# Antibody Fv edits against a DUF4258 domain-containing protein

The target is a bacterial DUF4258 domain-containing protein.

Target sequence: MTAKQWPAWWAWELELSPHLAKRMVDRGFTEVELRRMLEYAQGHESDVVEGRFVVAVRHAGRPWEVIVEPDGERRLLVVVTAYPVERDTP

Starting heavy and light chains, each numbered sequentially: VH: EVQLLESGGGLVQPGGSLRLSCAASGFSLSIRESSWVRQAPGKGLEWVSAISDSSGSTYYADSVKGRFTISRDNSKNTLYLQMNSLRAEDTAVYYCAKSTLGYTGVGFWGQGTLVTVSS VL: DIVMTQSPDSLAVSLGERATINCKSSQSLYNSDLFENLLAWYQQKPGQPPKLLIYWADTRESGVPDRFSGSGSGTDFTLTISSLQAEDVAVYYCQQTLQYPYTFGQGTKVEIK

Folding the sequences together gives this model.
């Protein structure tokens, strides 16, 4: 990939719900780490759920997925969830 | 818009073969697990087979292992189920199934295609 | 294989009343990487494919009404419909997604009393 293209919503402020906060504690990542994961992301794809996107990231030496949903009305990037995935990309 | 369109069902004799297809649109089949779930007439749901998103690893219920083969053609965004050595107990509606998030079960279902194995 | 057992097999509930469906697994569904119980609930109406209601035991899928809730952990799980509506008449299935094969419960038919 010679260049990365990101939509306008990539620069929007993150919204972190109380439900995400619980998962952050359980799964061992902080808001700072989440922002860092997204900052260094290799790309994104449209998710199966319309309006959401899958952001492939790395954290703590393993691959993770961060699911985001841009909210154009509020100009916020809603972080739906983040979790490790089983595959390890070389 | 996400769509899953199954085809390939029909009437077949025991011992025969069919290949089911599921054409996906609105998303890439390579993200998240894809699977087949079946439902015999008047019965409950039975998981049949799955293919993983990245590795392409395949998994089967014991009832179909060795007879069925799941596969994916990413260039056509199509999932397949090759069914060989069909038996009467394979009679069911077969659903193409797609996860919405990792580890969550099936968020998107096709309308199903009927396979009837009649002796 | 993980065996999933639902109770009751059928349930009749008056409109506006609470419906409760239980699902028991033959082993714990807890995943320590996710810190989630990998249990899903589905609704299926006649002639239609199933519809996902709940995943990770207690998380409602987008677009599912608030009257549907999931609870439980380990081996014992519950789907609750807090105020049954006419459109909730269906068969409900639980499914474990911890390990292959991803087995379903036998289903619970919910009817209006």
């Amino acid at each position: 990939m010679t260049a990365k293209q990101w939509p306008a919503w990539w620069a929007w402020e993150l919204e972190l719900s109380p439900h995400l906060a619980k998962r952050m504690v359980d799964r061992g990542f902080t808001e700072v780490e989440l922002r860092r994961m997204l900052e260094y992301a290799q790309g994104h794809e449209s998710d199966v759920v319309e309006g959401r996107f899958v952001v492939a990231v790395r954290h703590a030496g393993r691959p993770w997925e961060v699911i985001v949903e841009p909210d154009g009305e509020r100009r916020l990037l809603v972080v739906v969830t983040a979790y490790p995935v089983e595959r390890d990309t070389p | 818009e996400v769509q899953l369109l199954e085809s390939g069902g029909g009437l077949v004799q025991p011992g025969g073969s069919l290949r089911l297809s599921c054409a996906a649109s609105g998303f890439s089949l390579s993200i998240r697990e894809s699977s087949w779930v079946r439902q015999a007439p008047g019965k409950g749901l039975e998981w049949v087979s799955a293919i993983s998103d990245s590795s392409g690893s395949t998994y089967y219920a014991d009832s179909v292992k060795g007879r069925f083969t799941i596969s994916r053609d990413n260039s056509k965004n199509t999932l397949y189920l090759q069914m060989n050595s069909l038996r009467a107990e394979d009679t069911a509606v077969y659903y193409c199934a797609k996860s919405t998030l990792g580890y969550t079960g099936v968020g998107f279902w096709g309308q199903g295609t009927l396979v009837t194995v009649s002796s | 294989d993980i065996v999933m057992t639902q109770s009751p097999d059928s349930l009749a509930v008056s409109l506006g009343e609470r419906a409760t469906i239980n699902c028991k697994s033959s082993q714990s569904l807890y995943n320590s990487d996710l810190f989630e119980n990998l249990l899903a609930w589905y609704q299926q109406k006649p002639g239609q494919p199933p519809k996902l209601l709940i995943y990770w035991a207690d998380t409602r899928e987008s677009g599912v009404p608030d009257r549907f809730s999931g609870s439980g952990s380990g081996t014992d799980f519950t789907l609750t419909i807090s105020s049954l509506q006419a459109e909730d008449v269906a068969v409900y299935y639980c499914q474990q997604t911890l390990q292959y094969p991803y087995t379903f419960g036998q289903g619970t038919k919910v009817e209006i009393k």

All structures and outcomes here are computational predictions, evaluated at the binding interface rather than measured.

Design 1. The edits are heavy F27K and R32Y in CDR-H1 and Y103K in CDR-H3. F27 rests on target V48, and Y103 grazes target E86. R32 forms salt bridges with target D47 and E65 and a hydrogen bond with target Y83. The predicted outcome is a loss of affinity relative to the starting design. No reliable pose emerges. Removing the positive charge that pairs with the acidic residues is a plausible cause, though the edits cannot be separated.

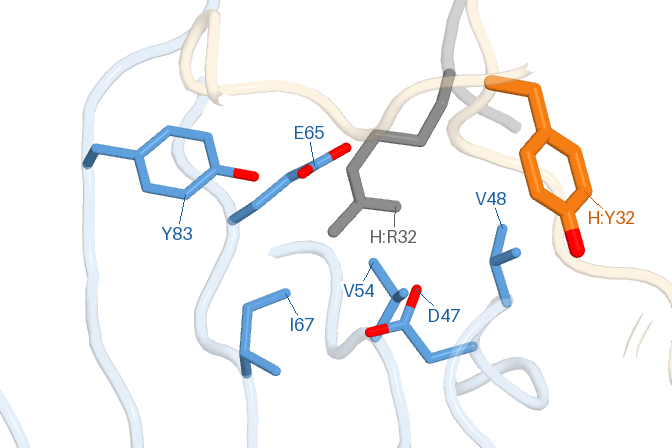
Heavy R32Y, overlaid on the earlier pose near target D47, E65 and Y83, with the old side chain gray, the new one orange and target residues blue. Dashes in these pictures mark polar contacts in a single prediction; the discussion ignores those that don't recur across predictions.

Design 2. Heavy S30D changes a CDR-H1 residue with no lasting target contact, and heavy S99G changes a CDR-H3 residue that only brushes target V48. Predicted affinity stays about level, and the starting design is retained. D30 sits near the like charge of target E45, G99 remains marginal, and light W56 leaves target R23. Both edited positions appear peripheral.

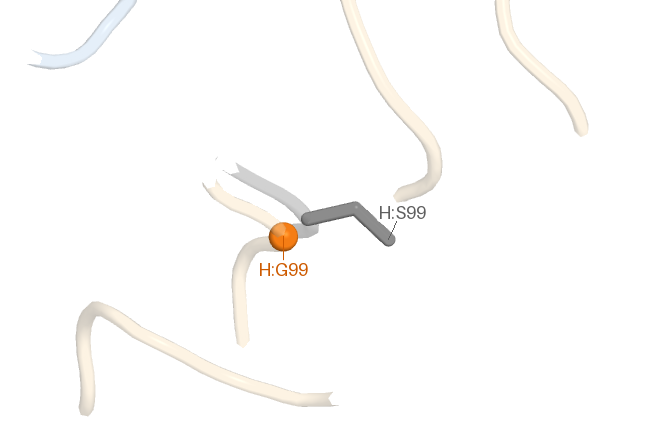
Heavy S99G, with no target residue close enough to be drawn.

Design 3. Heavy F27H is paired with light L34M in CDR-L1. F27 contacts target V48, while L34 lies against target Y83 and makes a backbone hydrogen bond with target R27. The pair is expected to improve binding, and this becomes the best design so far. Both new residues keep those contacts, and light W56 shifts from target R23 to H19. Flexible methionine may fit better against the tyrosine ring, but the contacts do not single out a cause.

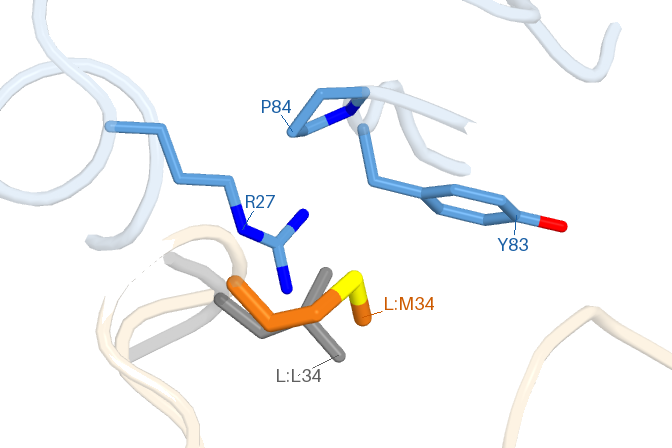
Light L34M with target R27, Y83 and P84.

Design 4. The edits are heavy H27L, heavy I31H and light W56T. H27 touches target V48, I31 lies across target E45, D47 and V48, and W56 in CDR-L2 meets target H19 and Y83. The modelled association is much weaker than in the best design so far, and the pose is unresolved. Shrinking the tryptophan while making position 31 polar may remove too much nonpolar contact at once.

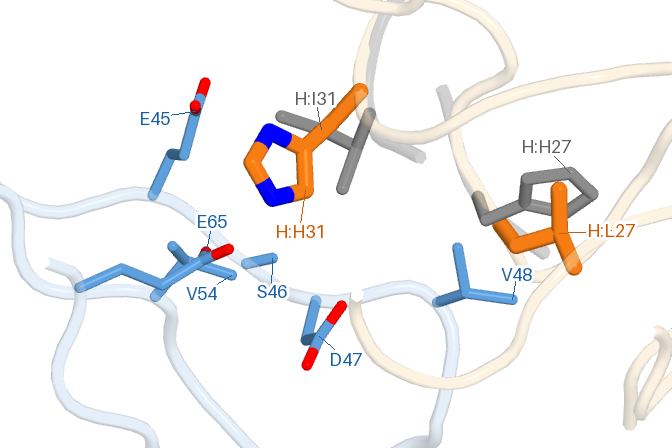
Heavy I31H and H27L, overlaid on the earlier pose near target E45, D47 and V48.

Design 5. Heavy L101R accompanies light F35L and E36K. L101 in CDR-H3 sits on target strand residues I67 and T81. In CDR-L1, F35 lies against target helix residues D26 and R27, and E36 forms salt bridges with target R23 and R27. Following these edits, the predicted complex shows severely impaired binding and no dependable pose. Lysine facing the arginines probably turns attraction into repulsion, and charge on a largely nonpolar patch at position 101 may add to the cost.

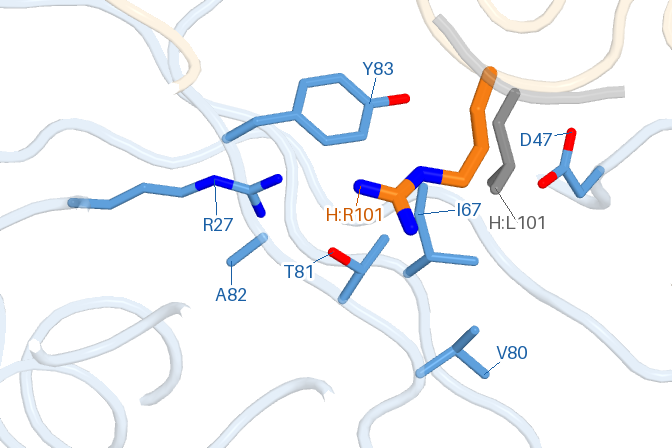
Heavy L101R, overlaid on the earlier pose near target I67, T81 and Y83.

Design 6. The edits are heavy H27Y, heavy L101N and light W56I. The old residues contact target V48, target I67 and T81, and target H19 and Y83, respectively. By the model's reckoning, this variant binds about as well as the best design so far, which it does not replace. Y27 keeps V48, but N101 only skims target Y83 and I56 only skims target R23. Heavy I31 and T100 also lose packing. New hydrogen bonds from heavy Y103 to target R27 and T81 may compensate.

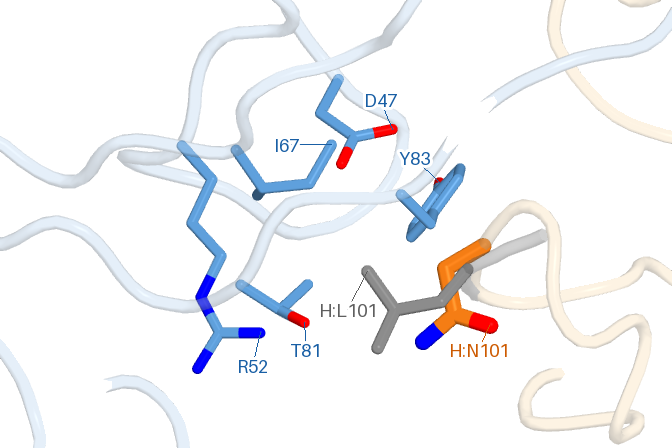
Heavy L101N with target I67, T81 and Y83.

Design 7. Heavy L101P replaces the leucine on target I67 and T81. Light M34E replaces the methionine that meets target Y83 and bonds through its backbone to target R27. The predicted outcome is a large loss of affinity, without a credible pose. Proline may distort CDR-H3, and glutamate may be poorly accommodated against the aromatic ring despite the nearby arginine.

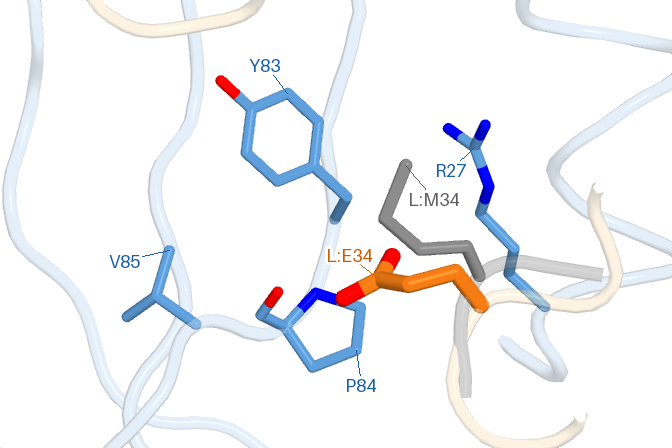
Light M34E, overlaid on the earlier pose near target R27, Y83 and P84.

Design 8. Heavy Y103F is combined with light W56I. Y103 lightly touches target P84, V85 and E86, and W56 rests on target H19 and Y83. Predicted affinity falls below that of the best design so far, and the placement is uncertain. W56I was tolerated in design 6, where Y103 gained hydrogen bonds. Phenylalanine lacks the hydroxyl, so that possible compensation may be unavailable.

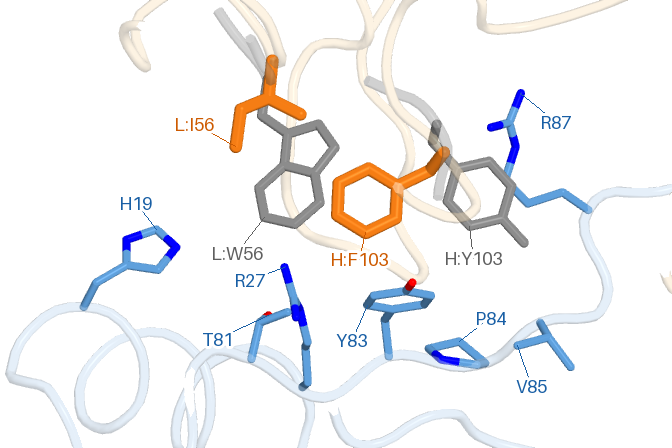
Heavy Y103F and light W56I with target H19, T81, Y83 and P84.

Design 9. The edits are heavy H27M, at the contact with target V48, and light D33Q, at a CDR-L1 salt bridge with target R62. They are expected to weaken binding. M27 still reaches V48, but Q33 makes only glancing contacts around R62. Heavy I31 and K98 lose V48, and heavy D53 approaches the like charge of target E65. The missing salt bridge probably contributes, and a new hydrogen bond from heavy Y103 to the target E86 backbone does not make up the deficit.

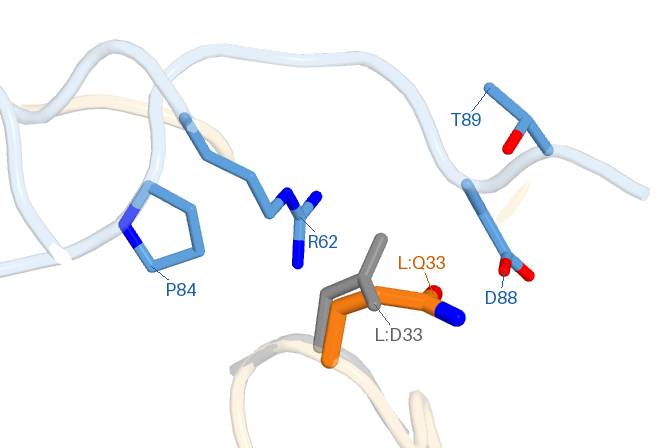
Light D33Q with target R62, P84, D88 and T89.

Design 10. Heavy H27V and light D33I place branched nonpolar side chains where histidine meets target V48 and aspartate pairs with target R62. The computed interaction is weaker than in the best design so far, with no settled pose. Together with design 9, this suggests that light position 33 benefits from negative charge, although both variants also remove heavy H27.

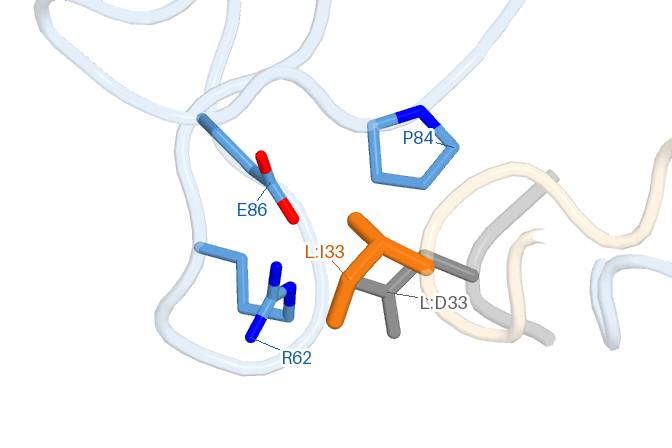
Light D33I with target R62, P84 and E86.

Design 11. Heavy R32M is paired with light F35L. R32 bridges target D47 and E65, bonds to target Y83 and touches target V48, while F35 covers target D26 and R27. Following these edits, modelled binding is greatly impaired, and no pose is trustworthy. Methionine offers length without charge, so, like tyrosine in design 1, it cannot form the salt bridges. Losing the ring at light position 35 may compound the effect.

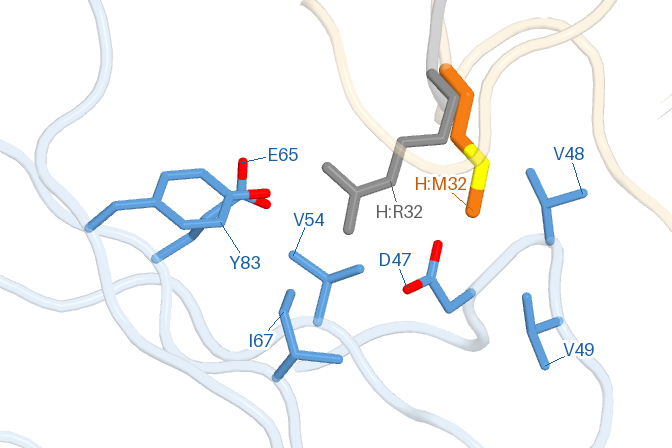
Heavy R32M, overlaid on the earlier pose near target D47, E65 and Y83.

Design 12. Heavy L101K and G102S alter neighbors in CDR-H3. L101 contacts target I67 and T81, and the G102 backbone hydrogen-bonds to target Y83. The model rates this variant a far weaker binder than the best design so far and cannot place it reliably. As in design 5, positive charge at position 101 may suit the patch poorly, while neutral asparagine was tolerated in design 6. The serine's share is unknown.

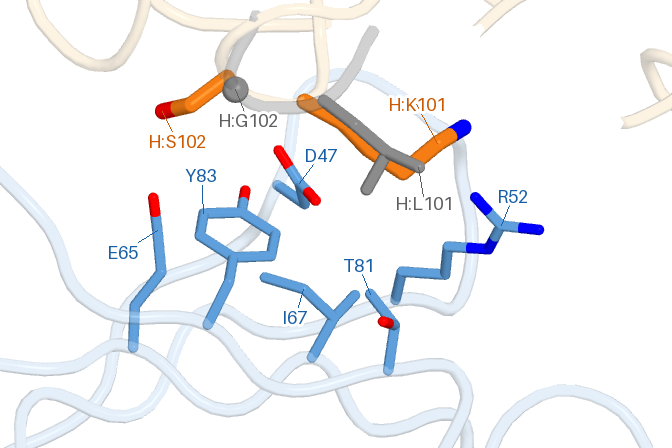
Heavy L101K and G102S, overlaid on the earlier pose near target I67, T81 and Y83.

Design 13. The edits are heavy I31H, heavy F108L and light F35R. I31 touches target E45, D47 and V48, F108 in CDR-H3 covers target loop residues V48 and V49, and F35 meets target D26 and R27. A large loss of affinity is predicted, with no convincing pose. The heavy edits may loosen packing around V48, while the new arginine may be repelled by R27.

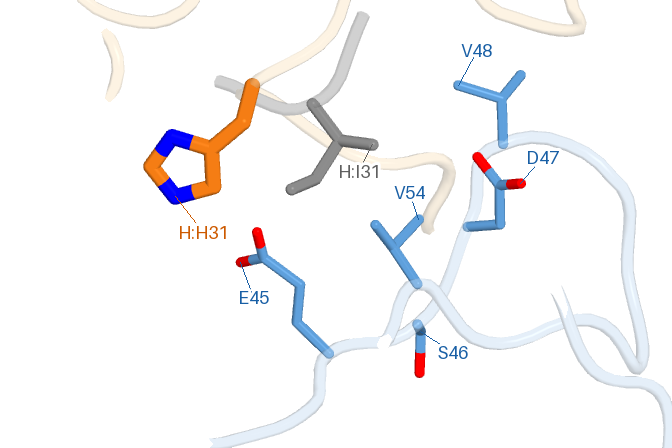
Heavy I31H, overlaid on the earlier pose near target E45, D47 and V48.

Design 14. Heavy G102Q adds a side chain where glycine bonds to target Y83 through its backbone. Light F35Y adds a hydroxyl to the ring on target D26 and R27. Predicted affinity rises, making this the best design so far. Q102 keeps the backbone bond, settles against Y83 and hydrogen-bonds to the target P84 backbone, while Y35 preserves the ring's contacts. Glutamine's reach and polar tip offer a likely explanation, though neither edit is tested alone.

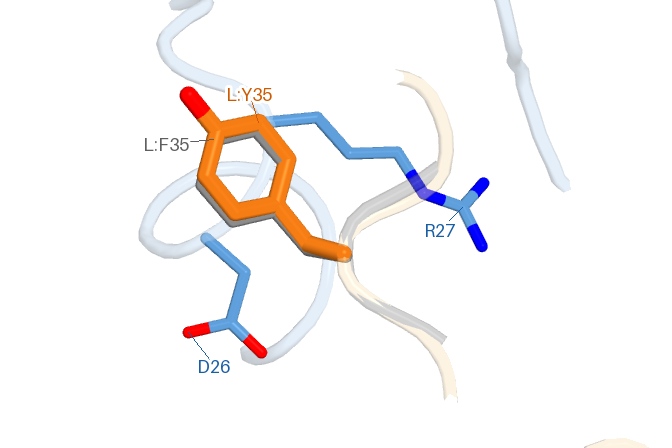
Light F35Y with target D26 and R27.

Design 15. Heavy F108W enlarges the ring on target V48 and V49, and light Y35R replaces the ring on target D26 and R27. These edits are expected to weaken binding sharply. W108 retains V49 but loses V48. R35 keeps its packing and bonds to the D26 backbone, while heavy L101 loses target T81 and light W56 moves from target H19 to R23. Extra bulk at the valines and positive charge beside R27 may both be unfavorable.

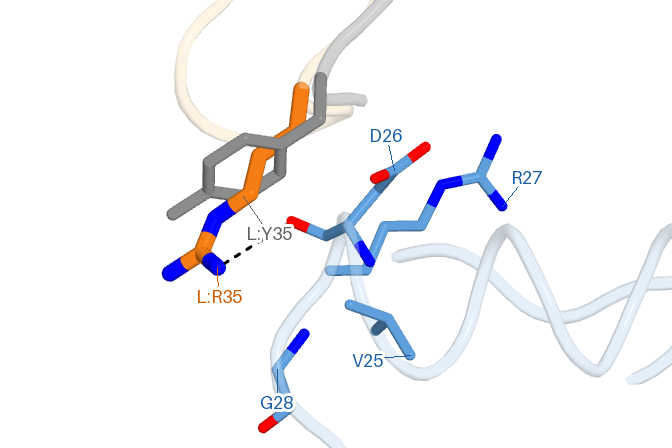
Light Y35R with target D26 and R27.

Design 16. The edits are heavy G26L, L101F and F108K. G26 grazes target V48, L101 contacts target I67 and T81, and F108 covers target V48 and V49. The modelled interaction is weaker than in the best design so far. L26 makes no lasting contact, while F101 extends its packing to target R52 and Y83. K108 scarcely reaches V48, heavy V2 and T100 leave the target valines, and light D58 loses its salt bridge with target R23. These losses probably outweigh the broader contact at position 101.

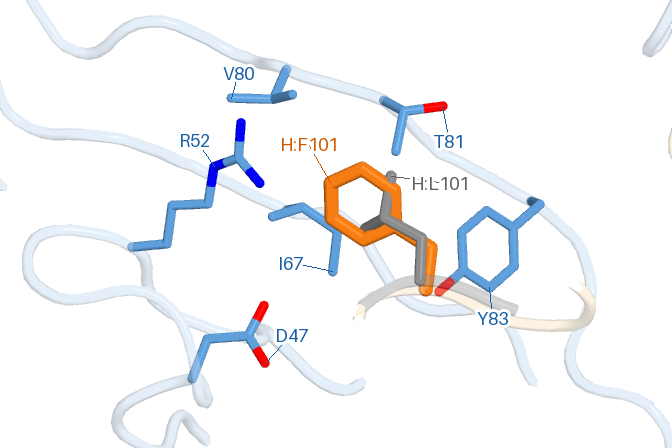
Heavy L101F with target R52, I67, T81 and Y83.

Design 17. Heavy Q102I is paired with light M34Q. Both old residues lie against target Y83, with Q102 also hydrogen-bonding to Y83 and target P84, and the M34 backbone to target R27. Following these edits, predicted binding is much impaired and the pose is undetermined. Isoleucine has no polar tip for the P84 backbone. Glutamine at light position 34, like glutamate in design 7, may be too polar.

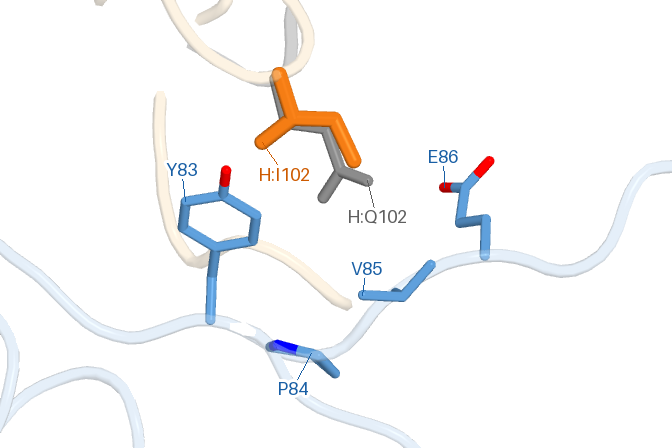
Heavy Q102I with target Y83, P84, V85 and E86.

Design 18. The edits are heavy D53N, heavy T100V and light T59V. D53 in CDR-H2 has no persistent contact at this stage, T100 rests on target V49, and T59 in CDR-L2 rests on target H19. The model rates this variant a stronger binder than the best design so far, and all its edits are kept. N53 stays clear of the target, V100 only brushes the target loop around V49, and V59 keeps H19. These contacts do not explain the gain. Removing negative charge near an acidic surface, or making the interface edges less polar, may help.

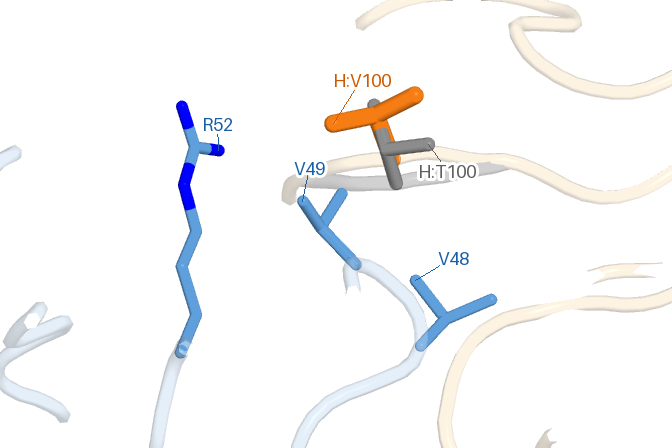
Heavy T100V with target V48, V49 and R52.

Design 18 is the best overall, carrying heavy F27H, D53N, T100V and G102Q with light L34M, F35Y and T59V. It is predicted to bind far better than the starting design, and its interface is modelled with moderate confidence.

Final sequences: VH: EVQLLESGGGLVQPGGSLRLSCAASGHSLSIRESSWVRQAPGKGLEWVSAISNSSGSTYYADSVKGRFTISRDNSKNTLYLQMNSLRAEDTAVYYCAKSVLQYTGVGFWGQGTLVTVSS VL: DIVMTQSPDSLAVSLGERATINCKSSQSLYNSDMYENLLAWYQQKPGQPPKLLIYWADVRESGVPDRFSGSGSGTDFTLTISSLQAEDVAVYYCQQTLQYPYTFGQGTKVEIK

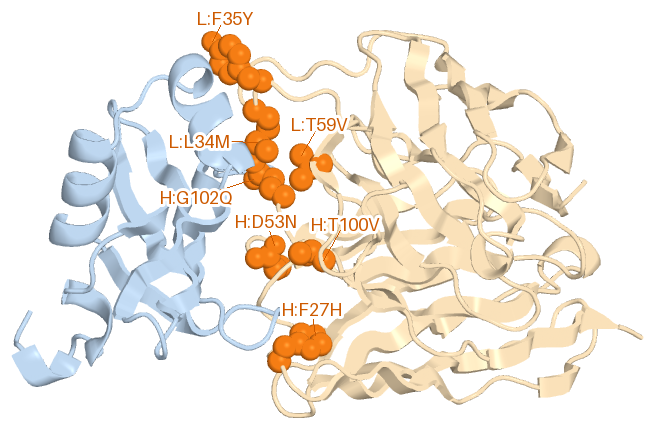
The final complex, with the target pale blue, the binder pale orange and side chains that differ from the start as orange spheres.

The predictions favor matching the target's charged regions: heavy R32 against target D47 and E65, light E36 and D58 against the arginine-bearing target helix, and light D33 against target R62. Around target V48 and V49, they favor nonpolar packing from heavy I31 and a phenylalanine-sized ring at heavy 108, with histidine at heavy 27.

Around target Y83, they favor methionine or leucine at light 34, tryptophan at light 56, and glutamine at heavy 102, which also reaches the target P84 backbone. Heavy 101 suits an uncharged residue such as leucine on target I67 and T81, and light 35 suits an aromatic ring on target D26 and R27.

The predictions disfavor removing the charge at heavy 32 or light 33, placing positive charge at heavy 101 or light 35 and 36, putting proline at heavy 101, and making light 34 polar. Because every design combines edits, each single-position preference remains an inference.